The target is a NIPSNAP family protein: MLTELRTYRCAPGRREEWLTLFHEVVLPFMASRGMVVVASYIDETDPDVHVWLRRFDDEAHRAKVHEAVYQDPTWKNEIVPRTKGLVVRERIEVRRLVPTSGSPLR

The starting binder is a nanobody (VHH): QVQLVETGGGLVQPGGSLKLSCAASGSGFSLLDFGWYRQAPGKQRELVATMYANGSTDSEDSVKGRFTISRDNAKNTVYLQMNSLKPEDTAVYYCNAEEKFFGDERYWGQGTQVTVSS

Computed backbone of the complex, before any changes:
């Protein structure tokens, strides 16, 4: 089990627009191709920060899901262009996590 | 587009060392996570070491302590220093790069052969 904790910093004033796209378009599409997104949060005090988690069984499963989602023409041609300017890509942080044995969320 | 070119492979005796290079051309080097993978004949490609865009690294247990990944941002190059090489390290070594934004753009080099033989 592999979890990615992904911290995105939106361009100033663009977080609401990003979250709308993320929840209404990105998440449903990723789910339809087998990607498991387990959580989505905003920072309580920093108005630009979005934190979300996605989960894979292992590296082989991650590669398979990445192919299914990100090589799809809808992702490449329709979804990605709509994301332009919303997230400051150089400020993205990713942590790779594994659950503790007693973790209530796996 | 990002292009990756591996160099530094070759034939080495057991216990020897090699340093692989992965030169990246194109834009966005600082936004990429890099990985070294290897594939022995008849086996699946396996991850060996990762260099994240933030500078942190990780390596697999089979090579931990023997292989070190590093980067030179001025040269747009990622390195794999391989020490104490064993015959089981014989493989084609591939450089991989992945965009931080979802990981949706992935790039592979052509591979470089490493052969460890007595």
């Amino acid at each position: 089990m592999l979890t990615e904790l992904r911290t995105y910093r939106c361009a100033p004033g663009r977080r609401e627009e990003w979250l709308t796209l993320f929840h209404e378009v990105v998440l449903p599409f990723m789910a339809s191709r087998g990607m498991v997104v387990v959580a989505s949060y905003i920072d309580e005090t920093d108005p630009d920060v979005h934190v979300w988690l996605r989960r894979f069984d292992d590296e082989a499963h991650r590669a398979k899901v990445h192919e299914a989602v990100y090589q799809d023409p809808t992702w490449k041609n329709e979804i990605v262009p709509r994301t332009k300017g919303l997230v400051v890509r150089e400020r993205i942080e990713v942590r790779r996590l594994v659950p503790t044995s007693g973790s209530p969320l796996r | 587009q990002v292009q990756l070119v591996e160099t530094g492979g070759g034939l080495v005796q057991p216990g020897g060392s090699l340093k692989l290079s992965c030169a990246a051309s194109g834009s966005g080097f600082s936004l990429l996570d890099f990985g070294w993978y290897r594939q022995a004949p008849g086996k699946q490609r396996e991850l060996v070491a990762t260099m994240y865009a933030n500078g942190s690294t990780d390596s697999e247990d089979s090579v931990k302590g023997r292989f070190t990944i590093s980067r030179d941002n001025a040269k747009n190059t990622v390195y794999l220093q391989m020490n104490s090489l064993k015959p089981e390290d014989t493989a084609v070594y591939y450089c991989n790069a992945e965009e931080k934004f979802f990981g949706d753009e992935r790039y592979w080099g052509q591979g470089t052969q490493v052969t460890v033989s007595s």

The site includes a hydrophobic pocket lined by target W18, F22, V26, M30, W52, Y70 and W75, along with charged residues such as R62 and E90 and a strand carrying E93 to R96. At the start, the nanobody makes most of its contacts through its CDR3 loop. Residues are numbered sequentially along each chain, not by an antibody scheme. Every structure and binding effect described here is computed, not measured.

## Round 1

Problem: Binder A53 and T57, in CDR2, make no steady contact with the target. Would you keep the A53D, T57I variant or drop it?

Solution: Keep it; predicted binding improves, and it becomes the working design. D53 grazes target I92 and E93, while I57 stays clear. Elsewhere, binder Y37 meets target E59, Y52 meets target R95, and E99 forms a salt bridge with target R89. The benefit may be indirect, and neither mutation can be credited alone.

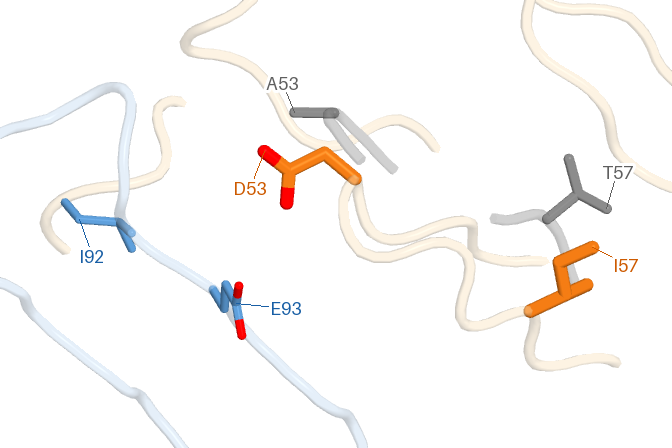
A53D and T57I with target I92 and E93, showing old side chains in gray, new ones in orange and target residues in blue. Throughout, dashed lines are the polar contacts of just the one model drawn; the text goes by what most predictions agree on, which may be fewer bonds.

## Round 2

Problem: Binder G103, in CDR3, brushes target R6, R54, H66 and Y70. What happens to binding when the binder carries G103Y?

Solution: Binding is predicted to deteriorate, so the mutation is dropped. The variant cannot be placed reliably on the target. A large ring probably lacks room where glycine fits.

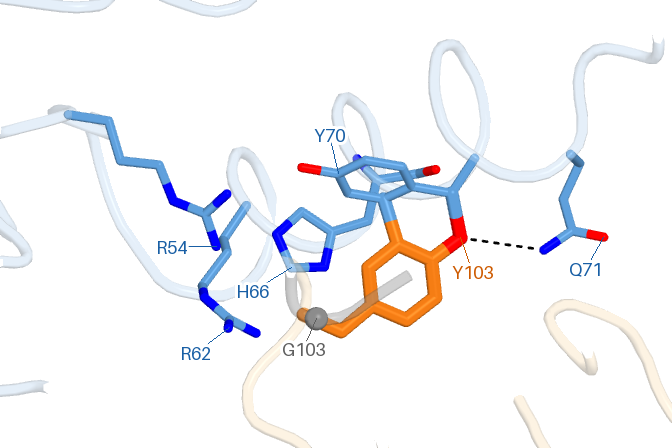
G103Y with target R54, R62, H66, Y70 and Q71.

## Round 3

Problem: Binder Y52, in CDR2, lies against target V94, R95 and R96. E98, in CDR3, pairs with target R62 and sits near the like-charged target E4. Do Y52D and E98S render the binder less effective?

Solution: Yes, far less effective in the prediction, and both are discarded. No trustworthy binding arrangement emerges. Removing an aromatic surface and a salt bridge plausibly costs two supports at once, though their shares are unknown.

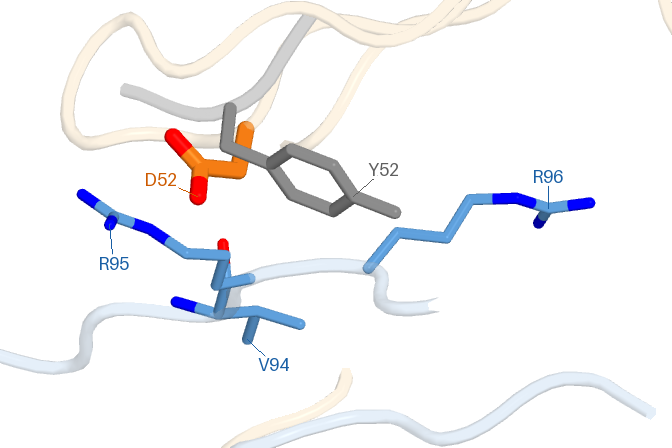
Y52D, laid onto the earlier design's pose, with target V94, R95 and R96.

## Round 4

Problem: Binder G103 sits just within reach of target R6, R54, H66 and Y70. Would you keep the G103D variant or drop it?

Solution: Drop it; predicted binding suffers badly, and the binder's placement becomes uncertain. The nearby arginines might seem to invite an acid, but glycine's small size or backbone freedom apparently matters more.

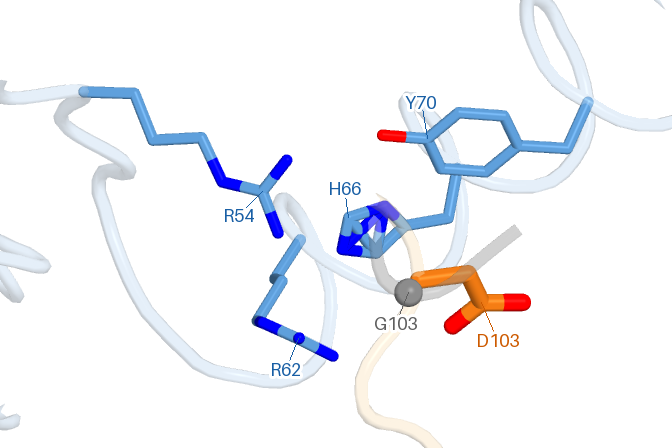
G103D with target R54, R62, H66 and Y70.

## Round 5

Problem: Binder L31, in CDR1, rests on target R89 and E90. What happens to binding with L31Q?

Solution: Binding is expected to improve, and Q31 joins the working design. It touches the same charged pair, which probably suits a polar amide better than leucine. Binder D53 gains a backbone-to-backbone hydrogen bond with target V94, and F102 replaces F101 in hydrogen bonding to target Y8, though binder E99 loses its salt bridge.

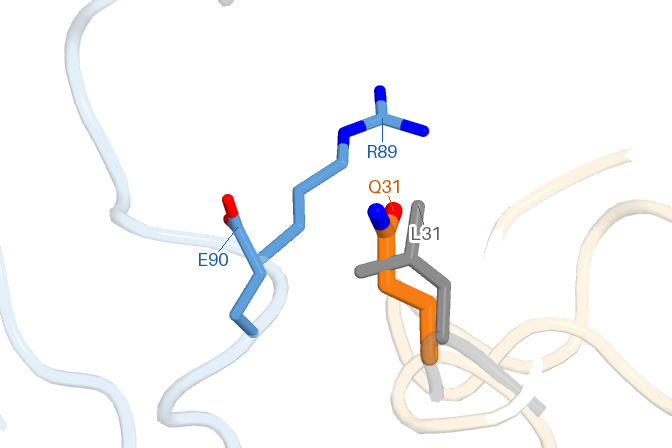
L31Q with target R89 and E90.

## Round 6

Problem: Binder D58, in CDR2, has no lasting target contact. Does D58E render the binder less effective?

Solution: No; it is modelled as about equally effective, and the working design keeps D58. The longer acid reaches target R96 but forms no salt bridge, which may be why the contact adds little.

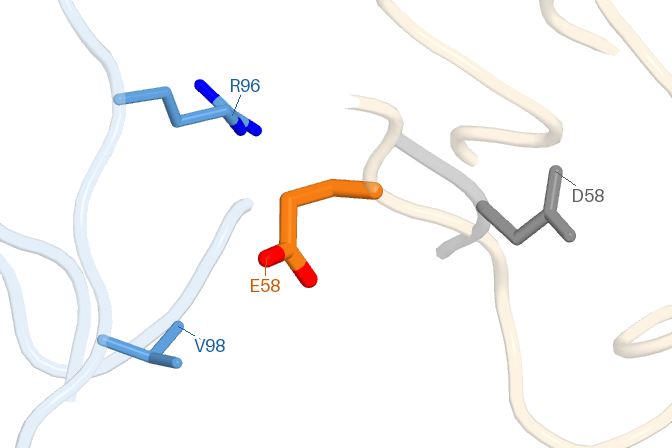
D58E with target R96 and V98.

## Round 7

Problem: In CDR2, binder N54 leans on target R95 and hydrogen bonds to the backbone of target R96, a residue that binder I57 now touches too. Would you keep the N54Y, I57V variant or drop it?

Solution: Keep it; computed binding improves, and both mutations carry forward. Y54 and V57 have the same partners as their predecessors, so the contacts do not explain the gain.

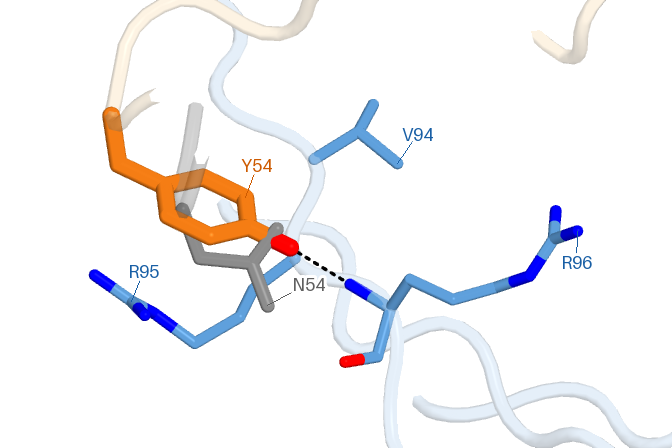
N54Y with target V94, R95 and R96.

## Round 8

Problem: Binder F102, in CDR3, fills the hydrophobic pocket and makes backbone hydrogen bonds to target Y8, R54, H66 and Y70. Neighboring G103 makes only glancing contacts. What happens to binding with F102M and G103A?

Solution: Binding is predicted to deteriorate sharply, and neither is kept. The binder shifts, and A103 presses on target Y70. M102 loses target M30 and retains only the hydrogen bond to target R54. Poorer pocket filling, crowding by the added methyl, or both could be responsible.

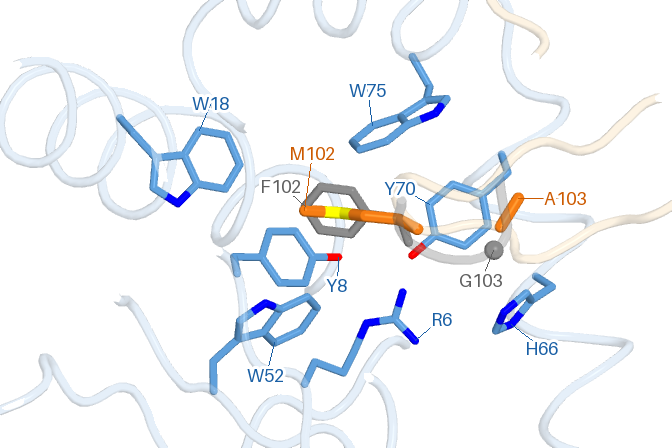
F102M and G103A with target R6, Y8, W18, W52, H66, Y70 and W75.

## Round 9

Problem: Binder Q31 touches target R89 and E90, and binder E98 pairs with target R62. Do Q31E and E98D render the binder less effective?

Solution: Yes, much less effective by prediction, so both are dropped. E31 keeps its neighbors but puts a negative charge beside target E90, while D98 retains the salt bridge. Repulsion is a plausible cause, although the shorter reach of D98 may also count.

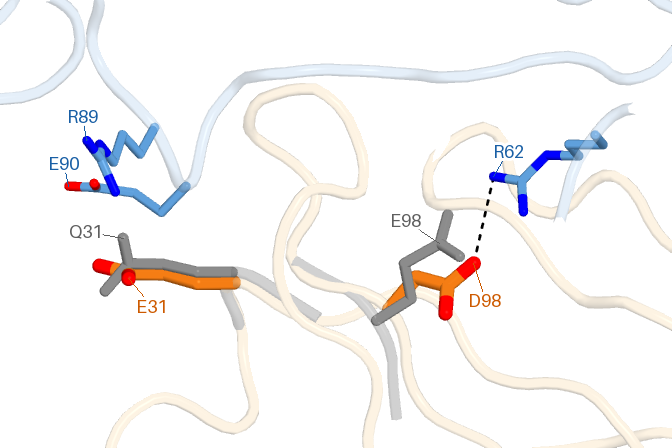
Q31E and E98D with target R62, R89 and E90.

## Round 10

Problem: Binder Y52 touches target V94 and hydrogen bonds to target R96. F101, in CDR3, nestles among target Y8, W18, T83, V87, R89 and I92. Would you keep the Y52W, F101I variant or drop it?

Solution: Drop it; predicted binding suffers greatly. The binder moves, and its new tryptophan sits on target E90 instead of the strand. I101 no longer packs against target Y8 or R89, though its backbone bonds to Y8. Either change of shape could upset the fit.

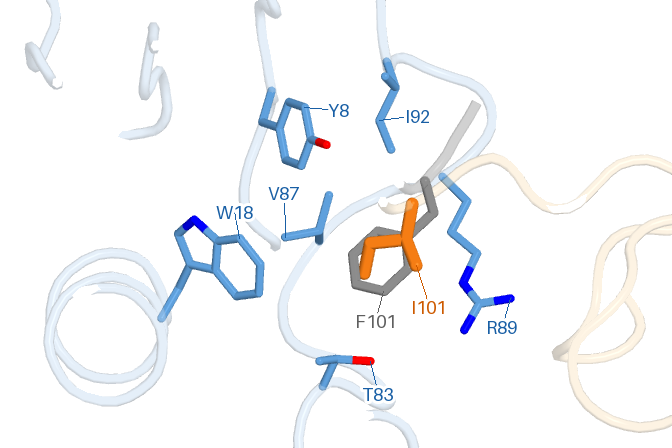
F101I with target Y8, W18, T83, V87, R89 and I92.

## Round 11

Problem: Binder D58 has no steady partner, while F102 sits deep in the target's pocket. What happens to binding with D58K and F102L?

Solution: Binding is expected to deteriorate, leaving the working design unchanged. K58 forms a salt bridge with target E59 but approaches the positive R96. L102 loses packing against target Y8, W18, F22, V26 and M30. An underfilled pocket is the likelier cost, though neither mutation is tested alone.

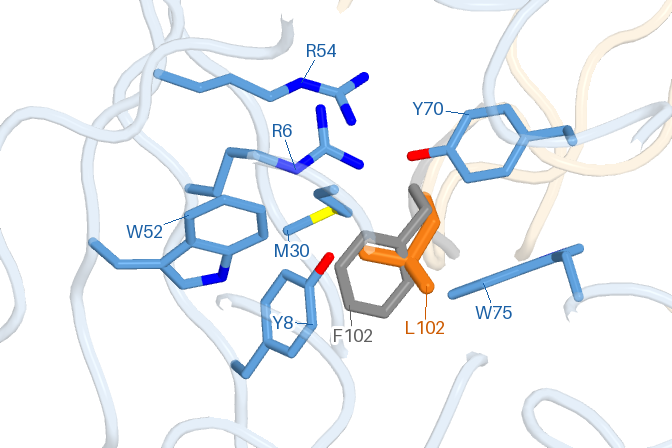
F102L with target R6, Y8, M30, W52, R54, Y70 and W75.

## Round 12

Problem: Binder D58 still stands clear of the target. Does D58Y render the binder less effective?

Solution: No, more effective in the prediction, and Y58 enters the working design. It lies against target E59 and R96, while binder S56 gains contact with target R95 and a hydrogen bond to the R96 backbone. A broad, uncharged ring probably covers these opposite charges without repelling either.

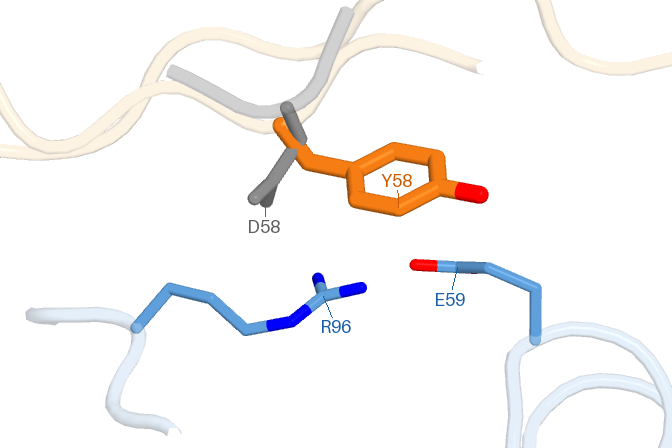
D58Y with target E59 and R96.

## Round 13

Problem: Binder V57 now has no steady contact, and Y58 spans target E59 and R96. Would you keep the V57I, Y58E variant or drop it?

Solution: Drop it; modelled binding suffers. I57 reaches target R96, but E58 holds neither of the ring's partners, and binder D53 lets go of target E93 and V94. This fits a preference for tyrosine over an acid at 58, without excluding a cost from V57I.

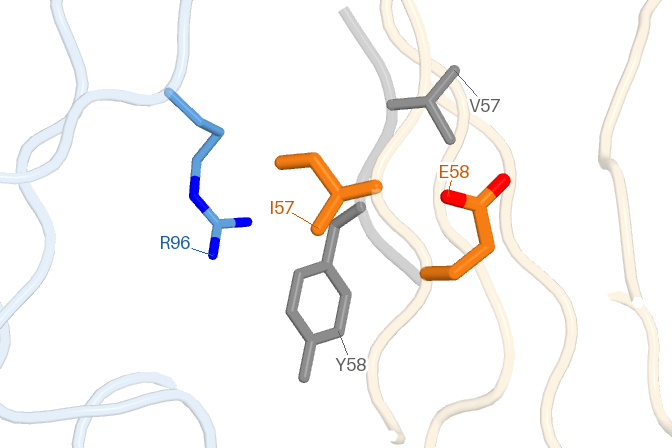
Y58E and V57I with target R96, the old binder laid onto the new pose.

## Round 14

Problem: Binder Y54 now lies against target E93 and R95 and hydrogen bonds to E93, while V57 has no regular partner. What happens to binding with Y54N and V57I?

Solution: Binding is predicted to deteriorate, and the pair is set aside. N54 only skims target E93 and R95, I57 adds no contact, and binder D53 loses its hydrogen bonds to target V94. Losing the ring may loosen CDR2.

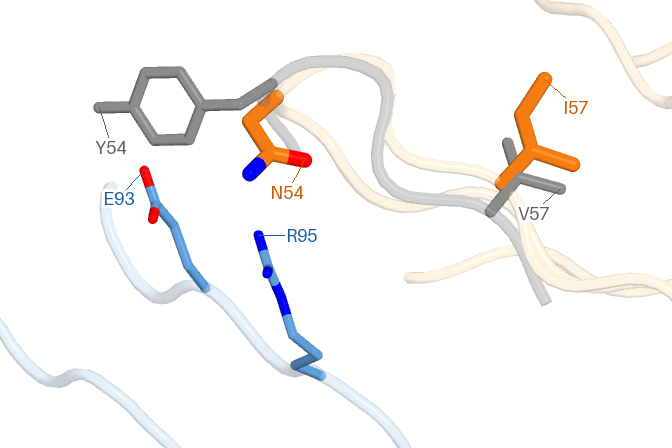
Y54N and V57I with target E93 and R95, the old binder laid onto the new pose.

## Round 15

Problem: Binder G28, in CDR1, makes no steady contact, whereas Y54 engages target E93 and R95. Do G28L and Y54N render the binder less effective?

Solution: Yes, less effective as computed, so neither is adopted. L28 finds no partner, N54 keeps only target R95, and binder S56 loses its hydrogen bond to target R96. The contacts suggest that the cost lies mainly at 54.

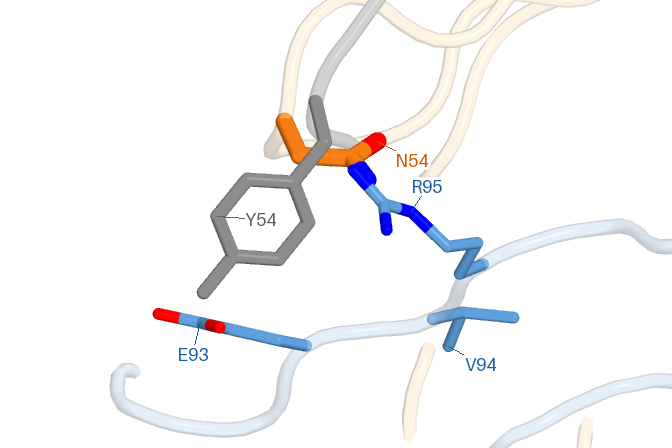
Y54N with target E93, V94 and R95.

## Round 16

Problem: Binder Y54 offers target E93 a hydrogen bond and target R95 a surface to rest on. Would you keep Y54N on its own or drop it?

Solution: Drop it; predicted binding suffers. N54 touches target R95 but loses E93. Binder S56 also leaves the strand, and D53 loses its backbone pairing with target V94. This single mutation isolates the value of tyrosine, which appears to steady its CDR2 neighbors.

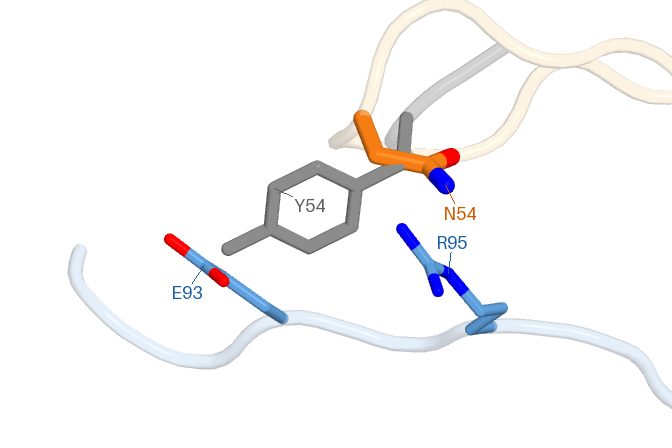
Y54N with target E93 and R95.

## Round 17

Problem: Binder Y54 covers target E93 and R95, and Y58 covers target E59 and R96. What happens to binding with Y54N and Y58E?

Solution: Binding is expected to deteriorate steeply, so both tyrosines stay. N54 scarcely reaches target R95, E58 touches only target R96, and binder D53 and S56 again lose strand contacts. The loss exceeds that of Y54N alone, suggesting that each ring contributes.

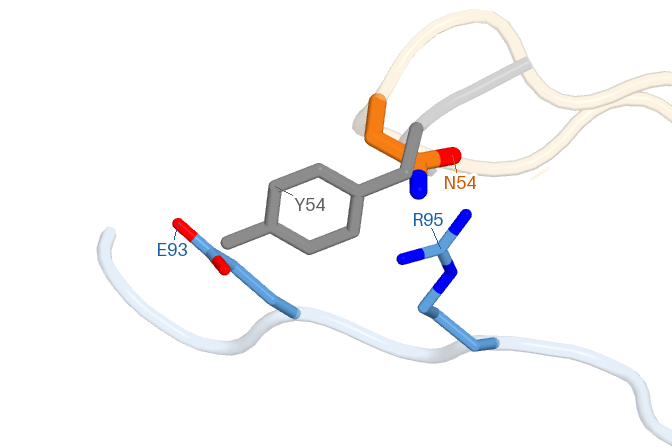
Y54N beside target E93 and R95.

## Round 18

Problem: Binder K100, in CDR3, rests against target I92 and makes a backbone hydrogen bond to target R6. Does K100R render the binder less effective?

Solution: Yes, it is predicted to be far less effective, and K100 stays. R100 preserves both contacts, yet binder D53 and S56 lose hydrogen bonds to the target strand. The local contacts do not explain so large a loss; the bulkier arginine may nudge the binder enough to disturb CDR2.

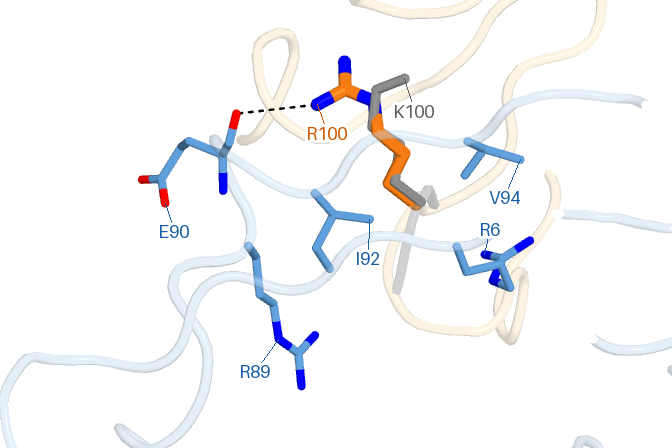
K100R with target R6, R89, E90, I92 and V94.

## Round 19

Problem: Binder G103 lightly contacts target R6, R54, H66 and Y70. Next along CDR3, D104 lies against target Y70 and W75 and hydrogen bonds to W75. Would you keep the G103H, D104Y variant or drop it?

Solution: Drop it; computed binding suffers heavily. H103 hydrogen bonds to target R6 and R54 and presses on H66 and Y70, while Y104 trades its old partners for target V80. Binder F102 loses target M30 and its hydrogen bonds to target Y8 and R54. The new contacts seem to come at the expense of the fit in the pocket.

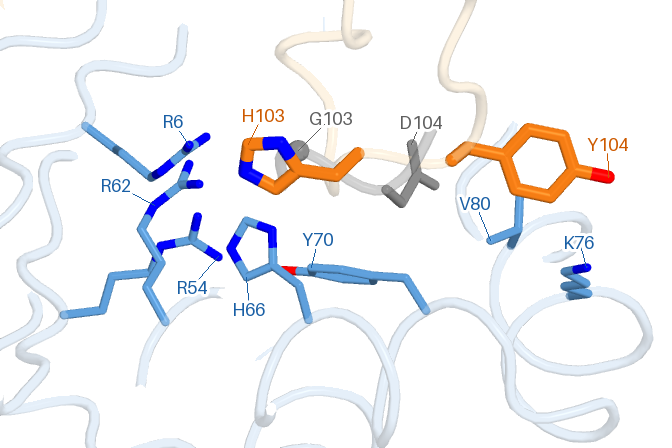
D104Y and G103H with target R6, R54, R62, H66, Y70, K76 and V80.

## What this target wants

The best design is the one from round 12, with far better predicted binding than the start and a confidently modelled interface. It differs from the start by L31Q, A53D, N54Y, T57V and D58Y.

Its sequence is: QVQLVETGGGLVQPGGSLKLSCAASGSGFSQLDFGWYRQAPGKQRELVATMYDYGSVYSEDSVKGRFTISRDNAKNTVYLQMNSLKPEDTAVYYCNAEEKFFGDERYWGQGTQVTVSS

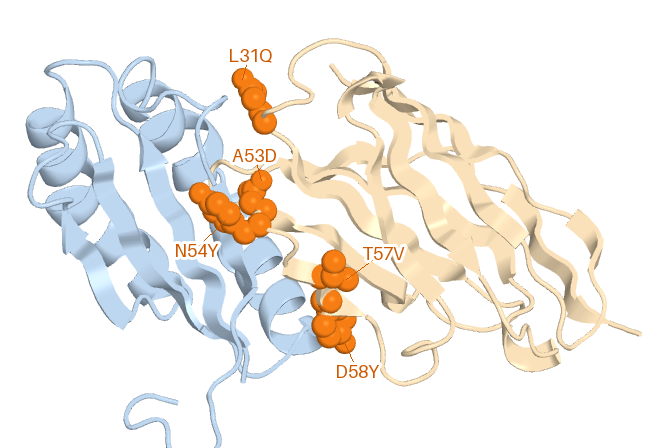
The whole final complex, with the target in pale blue, the binder in pale orange and side chains that differ from the start as orange spheres.

The predictions favor leaving the binder's CDR3 intact: phenylalanines at 101 and 102 for the hydrophobic surfaces, glycine at 103, lysine at 100, E98 paired with target R62, and D104 bonded to target W75. Single mutations support G103 and K100; the case for the others rests on contacts and paired mutations.

Around that core, they favor neutral, polar Q31 beside target R89 and E90, and a CDR2 laid along the target strand from E93 to R96. There, binder tyrosines at 52, 54 and 58 supply broad surfaces, with the clearest evidence at 54 and 58, while D53 and S56 hydrogen bond to the target's backbone.

They disfavor adding a side chain at binder position 103, replacing the interface's aromatic rings with smaller groups, and probably placing an acid beside target E90. Even the conservative K100R carries a large predicted cost, and a new contact does not by itself bring better predicted binding.